# Mutating a nanobody against an Aip3p/Bud6 domain

A lone tryptophan stands out on a helical surface of leucines, valines, glutamines and arginines. This is the site our nanobody faces on its target, an Aip3p/Bud6 N-terminal domain-containing protein from Agaricineae.

Target sequence: MTSYYPTPSYSAGPRYTNHGADSSSSFKTTGPYTSASRGDVSNAVRSLLTSTQKLQDALKLWSLEQTSEADVSDVYMQIGHQFNAVIDAFAYYQIELSDLHDVPTDLRVVLENCLGEDPSPDVVHRYTPDLHRVLFKLLRGLQNRQEEWRLAASQHASRVGVH

Starting nanobody: QVQLVESGGGLVQPGGSLRLSCAASRSLNYFDIMGWYRQAPGKERESVASHFSYGSPEYADSVKGRFTISRDNAKNTVYLQMNSLKPEDTAVYYCTTEDIVSGEISWGQGTQVTVSS

In silico complex, binder last:
């Protein structure tokens, strides 16, 4: 899955502490904002999709020679990290996104072909259909998981509430 | 729990135009799918137009070339420009937003469009 993606140098997943307390309140030591929240599908998806908009903005600026190829590549690398976070968030609910496995690679190919040409609005226009096809595949694949996630999230909420 | 309020419906002659607006009670997520549905008397509710962040808007075959969906994120507003209206376009039109993660659909209360001589 990740051999061609940049992997963030983020620390390991949510920080776990070895609390000695027996109370049910000890299960709340890993709040969402103190560590990466496993299973926070909504925030992971939102972050990824926001970066896809940033990518298109960066390509537009590149086409006008107002930003560099490296700036576009930096946004792509961020997308790779965020895609992995989305995979992990869904995996918390045992939901696989195997049909989307190629999205980061397909995106990279489009970007490499586009950035391999001299910057111009015409170049970006020619590659935009391919770019949007990949991004739309991503959007549809996430949409197709809505029912699975709603069911799984409801079941996890019931299990977590049992102490 | 976004509230959607449609406006711009009314009575118009065949060949006329109307522009429907849909105001949201709070900022809409850029990625959520915006849409217009309609329900004619005695018929099931049907999708008319959908706005996607990366795809071209999608339209029912019966309205292609005549209707245009657009979105103004700064105003939290979605529009449906309806041109070359026909009597078969007579329906209650509903604005929708679908959360991309949960699939929850928010519906407006609807606005009546009547196309008749």
């Amino acid at each position: 899955m990740t051999s061609y993606y940049p992997t963030p140098s983020y620390s390991a997943g949510p920080r776990y502490t070895n609390h000695g307390a027996d109370s049910s309140s000890s299960f709340k030591t890993t709040g969402p904002y103190t560590s990466a929240s496993r299973g926070d599908v909504s925030n992971a998806v939102r972050s990824l999709l926001t970066s896809t908009q940033k990518l298109q903005d960066a390509l537009k600026l590149w086409s006008l020679e107002q930003t560099s190829e490296a700036d576009v590549s930096d946004v792509y690398m961020q997308i790779g990290h965020q895609f992995n976070a989305v995979i992990d968030a869904f995996a918390y609910y045992q939901i696989e996104l195997s049909d989307l496995h190629d999205v980061p690679t397909d995106l990279r190919v489009v970007l490499e072909n586009c950035l391999g040409e001299d910057p111009s609005p015409d170049v970006v226009h020619r590659y935009t259909p391919d770019l949007h096809r990949v991004l739309f595949k991503l959007l549809r694949g996430l949409q197709n998981r809505q029912e699975e996630w709603r069911l799984a999230a409801s079941q996890h909420a019931s299990r977590v509430g049992v102490h | 729990q976004v509230q959607l309020v449609e406006s711009g419906g009314g009575l118009v002659q065949p060949g006329g135009s109307l522009r429907l607006s849909c105001a949201a009670s709070r900022s809409l997520n850029y990625f959520d799918i915006m849409g217009w549905y309609r329900q004619a008397p005695g018929k099931e509710r049907e999708s008319v137009a959908s706005h996607f962040s990366y795809g071209s808007p999608e339209y029912a075959d019966s309205v292609k070339g005549r209707f245009t969906i657009s979105r103004d994120n700064a105003k939290n507003t979605v529009y449906l420009q309806m041109n070359s209206l026909k009597p078969e376009d007579t329906a209650v039109y509903y604005c929708t937003t679908e959360d991309i993660v949960s699939g929850e659909i928010s519906w407006g209360q609807g606005t009546q469009v009547t196309v008749s001589s």

All structures and effects here come from comparing computed models, not from measurements. Residues are numbered sequentially along each chain, without an antibody scheme. Each mutant is built on the best design so far, called the template, and compared with it.

## Tyrosine 30 to tryptophan, serine 102 to phenylalanine

Against the template, tyrosine 30 to tryptophan plus serine 102 to phenylalanine is predicted to bind far more weakly. In the starting nanobody, Tyr30 of CDR1 rests on the target's Gln53, and Ser102 of CDR3 makes a backbone hydrogen bond to the target's Arg150. The mutant cannot be placed reliably. Either larger ring might crowd the interface, but their effects cannot be separated.

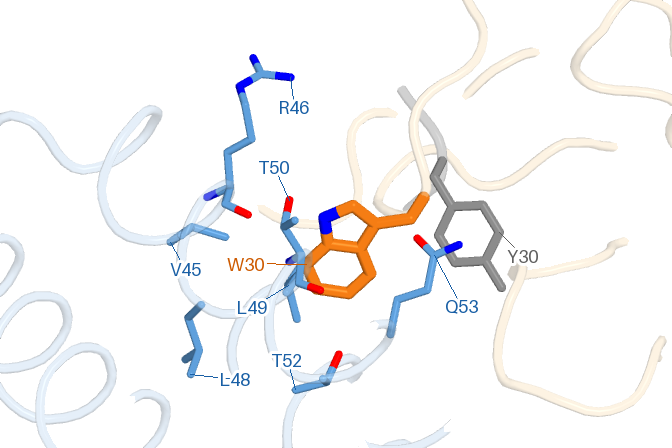
Tyrosine 30 to tryptophan, overlaid on the template's pose, with the old side chain gray, the new one orange and target residues including Leu49, Thr52 and Gln53 blue. Each close-up shows one of several predicted models, with close polar atoms joined by dashes; the description keeps to bonds found in a majority of the models.

## Aspartate 99 to threonine

With aspartate 99 changed to threonine, the nanobody is modelled as a much weaker binder. Its Asp99 makes a backbone hydrogen bond to the target's Gln146, while the mutant has no trustworthy docked position. That contact alone does not explain the loss; perhaps aspartate helps shape CDR3.

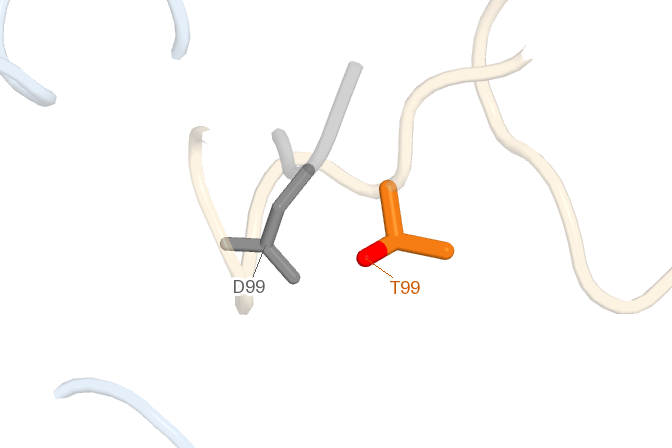
Aspartate 99 to threonine, with no target residue near enough to draw.

## Valine 101 to phenylalanine

The valine 101 to phenylalanine mutant and the template are expected to bind about equally well. The ring keeps valine's contacts with the target's Ser42, Val45 and Trp149 and adds Val41, Phe90, Leu142 and Gln146. Losses elsewhere may offset this, including the salt bridge from nanobody Glu58 to target Arg140. The template keeps valine.

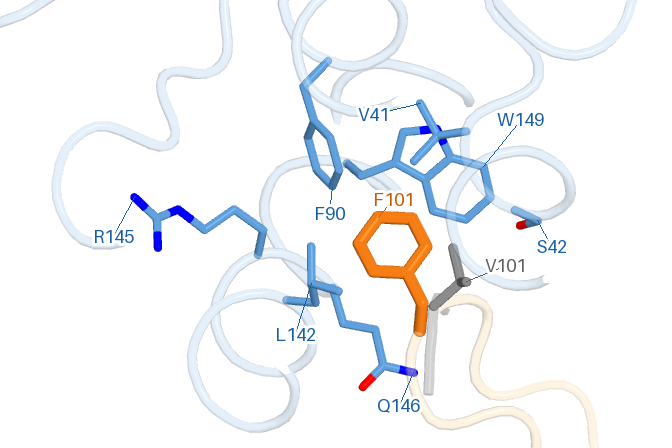
Valine 101 to phenylalanine among target residues Val41, Phe90, Leu142 and Trp149.

## Tyrosine 54 to phenylalanine

Incorporating tyrosine 54 to phenylalanine is predicted to boost affinity. Without its hydroxyl, this CDR2 ring stays against the target's His132 and Leu135 but trades Gln56 for Phe136. The nanobody's Ile100 also picks up target Leu49 and Leu142, so better hydrophobic packing is a plausible cause. This mutant becomes the template.

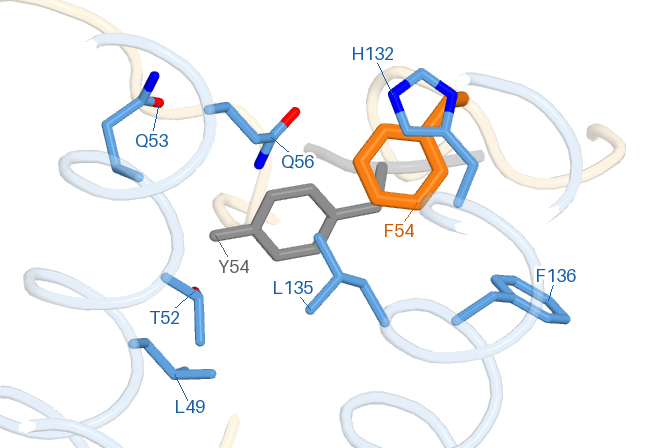
Tyrosine 54 to phenylalanine beside target residues Gln56, His132, Leu135 and Phe136.

## Phenylalanine 52 to lysine, glycine 55 to methionine

With phenylalanine 52 to lysine and glycine 55 to methionine, computed binding is far weaker than in the template. The nanobody's Phe52 lies across target Phe136, Leu139, Arg140 and Gln143, while its Gly55 just grazes Phe136. No dependable complex emerges for the mutant. A positive charge may be unwelcome beside Arg140, or methionine may lack room.

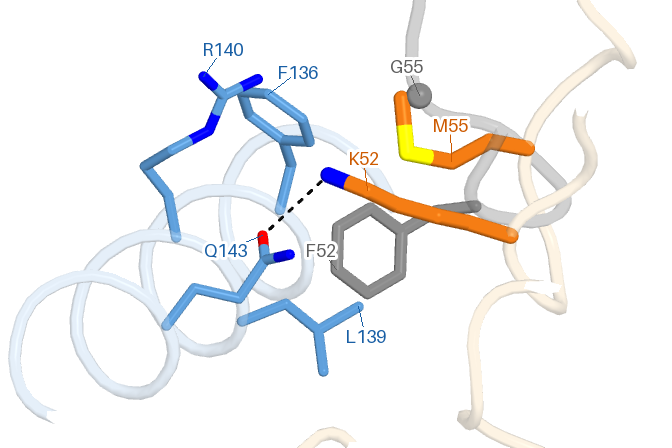
Phenylalanine 52 to lysine and glycine 55 to methionine, with target residues Phe136, Leu139 and Arg140.

## Glutamate 98 to histidine

Glutamate 98 to histidine comes out far weaker than the template in predicted binding. The original CDR3 glutamate hydrogen-bonds to the target's Gln146, and the mutant's placement is uncertain. Histidine, being less flexible and mostly neutral, may be unable to stand in for the carboxylate.

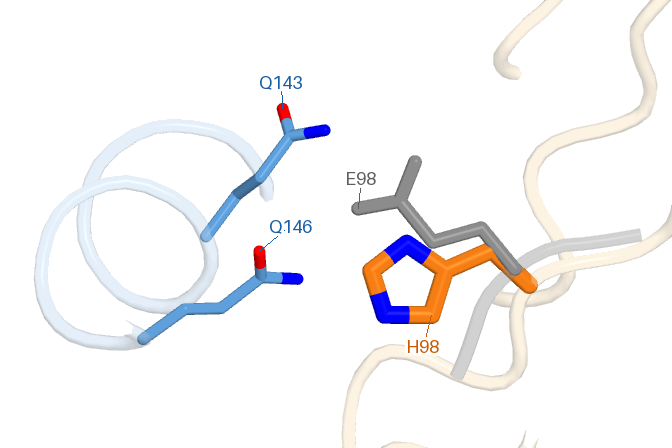
Glutamate 98 to histidine, overlaid on the template's pose, near target residues Gln143 and Gln146.

## Valine 101 to methionine

As a variant of the template, valine 101 to methionine is a much weaker predicted binder. Valine here touches the target's Val41, Val45 and Trp149, and methionine extends to Phe90, Leu142 and Gln146 as well. However, nanobody Phe52 leaves target Phe136, and nanobody Glu58 loses its salt bridge. As with phenylalanine at this position, reaching further locally seems to disturb contacts elsewhere.

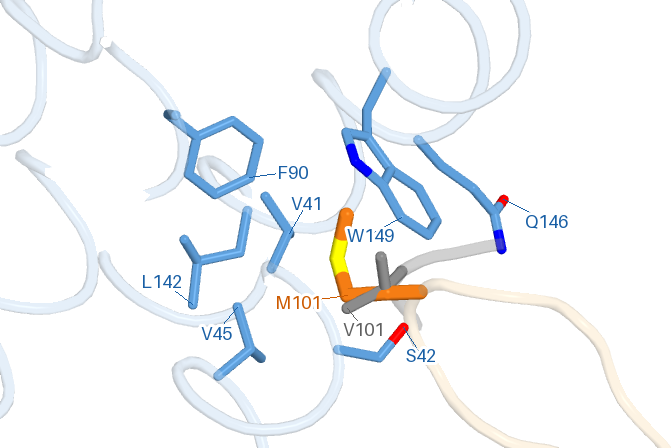
Valine 101 to methionine among target residues Val41, Val45, Phe90 and Trp149.

## Phenylalanine 54 to tyrosine, isoleucine 100 to valine

Set against the template, the mutant with phenylalanine 54 to tyrosine and isoleucine 100 to valine is expected to bind far less tightly. The tyrosine keeps the ring's contacts and hydrogen-bonds to target Thr52, which the nanobody's Tyr30 lets go. The valine, one carbon smaller than isoleucine, no longer reaches target Leu142. Val100 is the only difference from the starting nanobody, which hints that this lost reach matters.

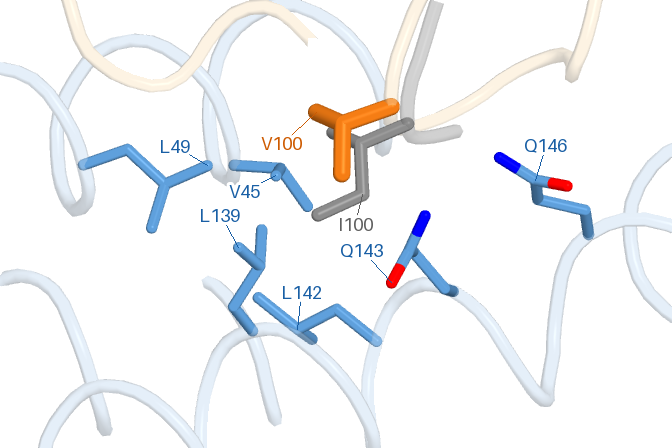
Isoleucine 100 to valine, with target residues Leu49, Leu139, Leu142 and Gln143.

## Phenylalanine 52 to leucine, serine 102 to threonine

Introducing phenylalanine 52 to leucine with serine 102 to threonine raises predicted affinity. Leucine still covers the target's Phe136, Leu139 and Arg140, giving up Gln143. Threonine keeps the backbone hydrogen bond to target Arg150 and leans on Trp149, plausibly through its extra methyl group. A salt bridge also appears between nanobody Asp99 and target Arg46. Either mutation could be responsible, and both enter the template.

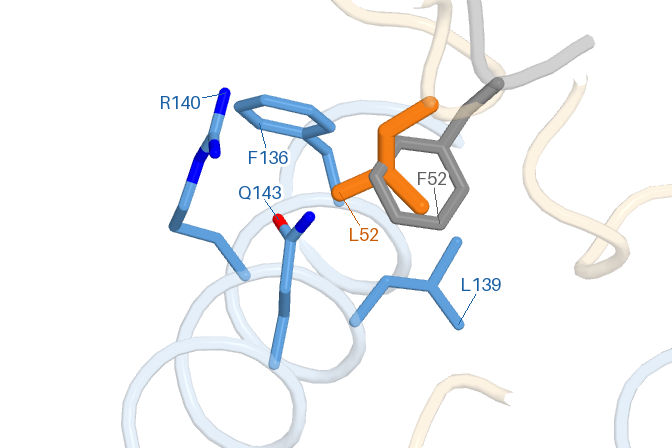
Phenylalanine 52 to leucine against target residues Phe136, Leu139, Arg140 and Gln143.

## Leucine 52 to phenylalanine, glycine 55 to leucine

In the mutant combining leucine 52 to phenylalanine and glycine 55 to leucine, modelled binding is much weaker than in the template. Both new side chains touch the target's Phe136, which glycine only skimmed, but position 52 loses target Arg140 and nanobody Glu98 loses its hydrogen bond. Both mutants that enlarge Gly55 fare badly, suggesting limited space, though each also changes position 52.

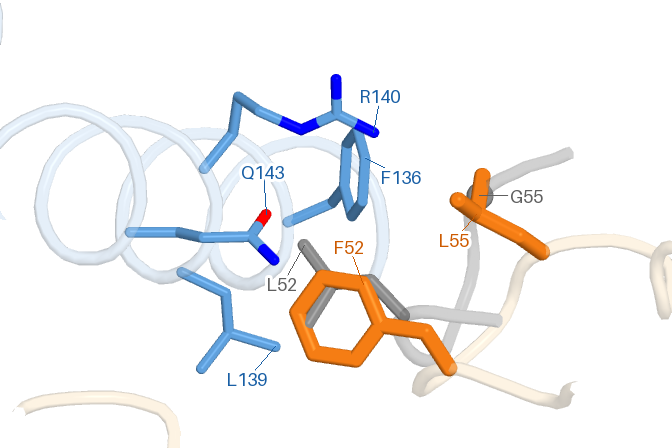
Leucine 52 to phenylalanine and glycine 55 to leucine, near target residues Phe136, Leu139 and Arg140.

## Glutamate 98 to tyrosine, threonine 102 to glutamine

For glutamate 98 to tyrosine plus threonine 102 to glutamine, the prediction is far weaker binding than the template's. Tyrosine rests on the target's Gln146 without glutamate's hydrogen bond. Glutamine only brushes target Trp149 and lacks threonine's backbone bond to Arg150. The nanobody's Asp99 and Val101 lose contacts too, suggesting that CDR3 shifts as a whole.

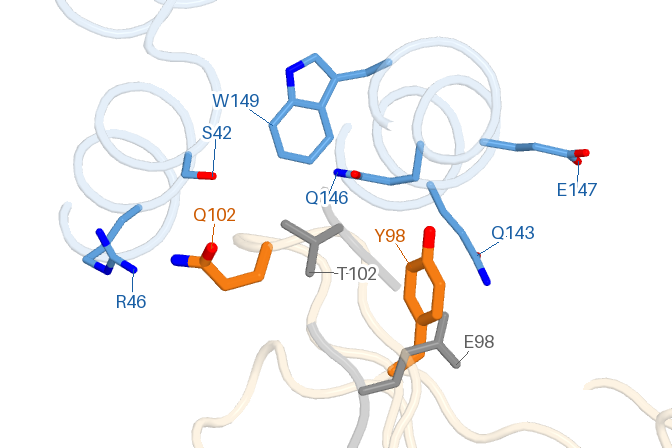
Glutamate 98 to tyrosine and threonine 102 to glutamine, with target residues Arg46, Gln146 and Trp149.

## Phenylalanine 54 to threonine

Phenylalanine 54 to threonine makes the nanobody a far weaker binder in the model. The ring had nestled against the target's His132, Leu135 and Phe136, and without it no reliable arrangement is found. A small, polar threonine probably cannot cover this largely hydrophobic patch.

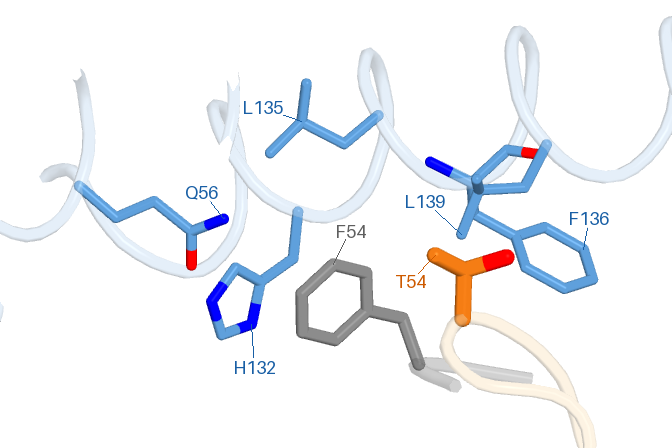
Phenylalanine 54 to threonine, overlaid on the template's pose, beside target residues His132, Leu135 and Phe136.

## Phenylalanine 31 to isoleucine

Compared with the template, the phenylalanine 31 to isoleucine mutant is predicted to bind less tightly. The CDR1 ring spans the target's Leu49, Thr50 and Leu139, whereas isoleucine reaches only Leu49. New contacts elsewhere apparently do not make up for the narrower coverage.

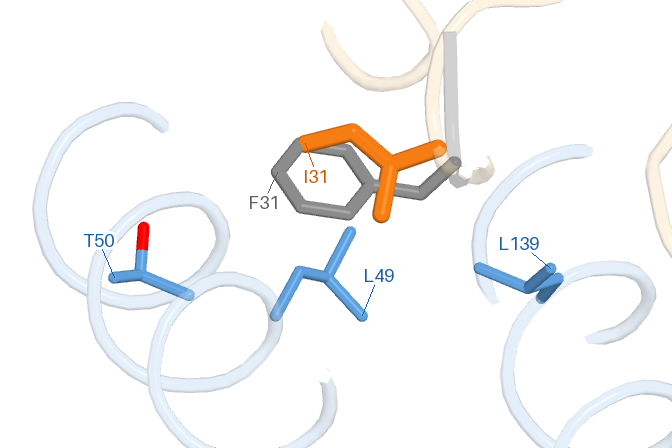
Phenylalanine 31 to isoleucine, with target residues Leu49, Thr50 and Leu139.

## Tyrosine 30 to serine, phenylalanine 54 to glutamine

Incorporating tyrosine 30 to serine and phenylalanine 54 to glutamine is expected to reduce affinity sharply. Serine hydrogen-bonds to the target's Gln53 but gives up tyrosine's hold on Thr52 and Leu139. Glutamine keeps target His132 while losing Leu135 and Phe136. The missing aromatic surface is a likely cause, though neither mutation can be singled out.

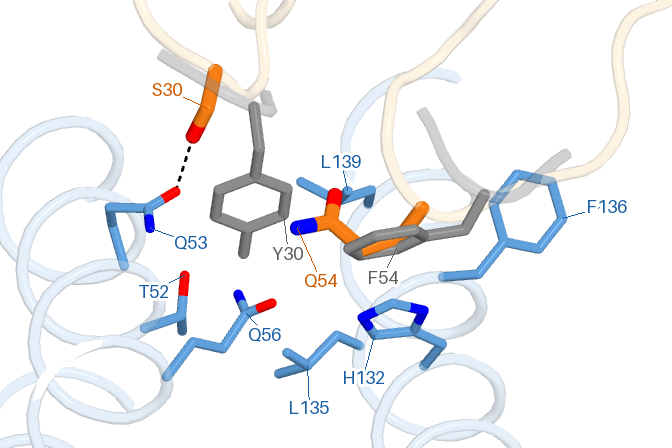
Tyrosine 30 to serine and phenylalanine 54 to glutamine, near target residues Thr52, Gln53, His132 and Phe136.

## Phenylalanine 54 to tyrosine

In the phenylalanine 54 to tyrosine mutant, predicted binding is stronger than in the template. The ring stays on the target's His132 and Leu135, leaves Phe136 and gains a hydrogen bond to Gln56. This mutation is kept.

The reverse mutation helped earlier, but the starting tyrosine merely touched target Gln56, and the tyrosine paired with Val100 bonded to target Thr52 instead. The hydroxyl may pay off only when the rest of the nanobody positions it well.

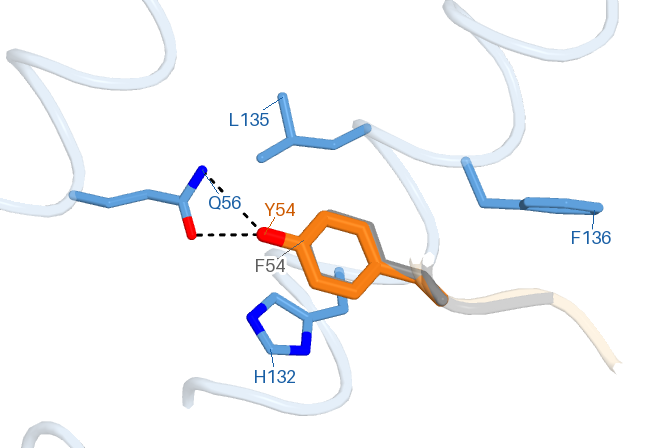
Phenylalanine 54 to tyrosine beside target residues Gln56, His132, Leu135 and Phe136.

## The resulting design

That last mutant is the best overall, and is predicted to bind far better than the starting nanobody. With Tyr54 restored, its only net mutations are phenylalanine 52 to leucine and serine 102 to threonine.

Final nanobody: QVQLVESGGGLVQPGGSLRLSCAASRSLNYFDIMGWYRQAPGKERESVASHLSYGSPEYADSVKGRFTISRDNAKNTVYLQMNSLKPEDTAVYYCTTEDIVTGEISWGQGTQVTVSS

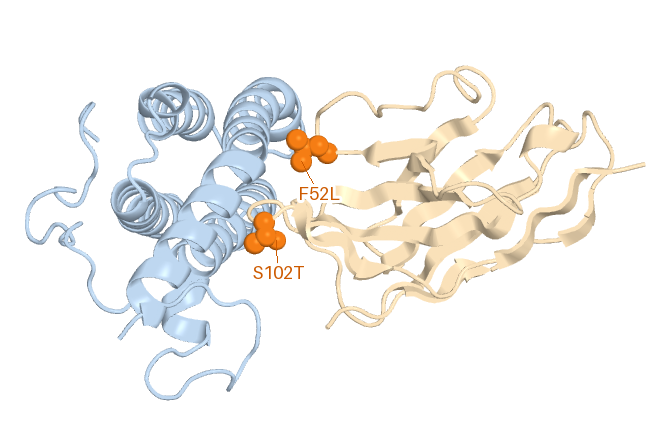
The final complex, with the target pale blue, the nanobody pale orange and its changed side chains, Leu52 and Thr102, as orange spheres.

## What this target wants

The predictions favor aromatic rings at nanobody positions 30, 31 and 54, facing the target's Thr52, Leu49 and Leu135 respectively. At 54, the choice between tyrosine and phenylalanine depends on the surrounding sequence. They also favor Leu52 and Thr102 as a pair, lying against target Phe136 and Trp149.

In CDR3, the preferred models keep Glu98, Asp99 and Ile100, all hydrogen-bonded to target Gln146, with the isoleucine reaching Leu142. A compact valine suffices at 101, where larger side chains add contacts without a predicted gain and lose the salt bridge from nanobody Glu58 to target Arg140.

The predictions argue against polar, non-aromatic residues at 54 and against the tested replacements of either CDR3 acid. On the less direct evidence of double mutants, they also discourage lysine at 52, a smaller side chain at 100 and added bulk at 55, or anything much larger than threonine at 102.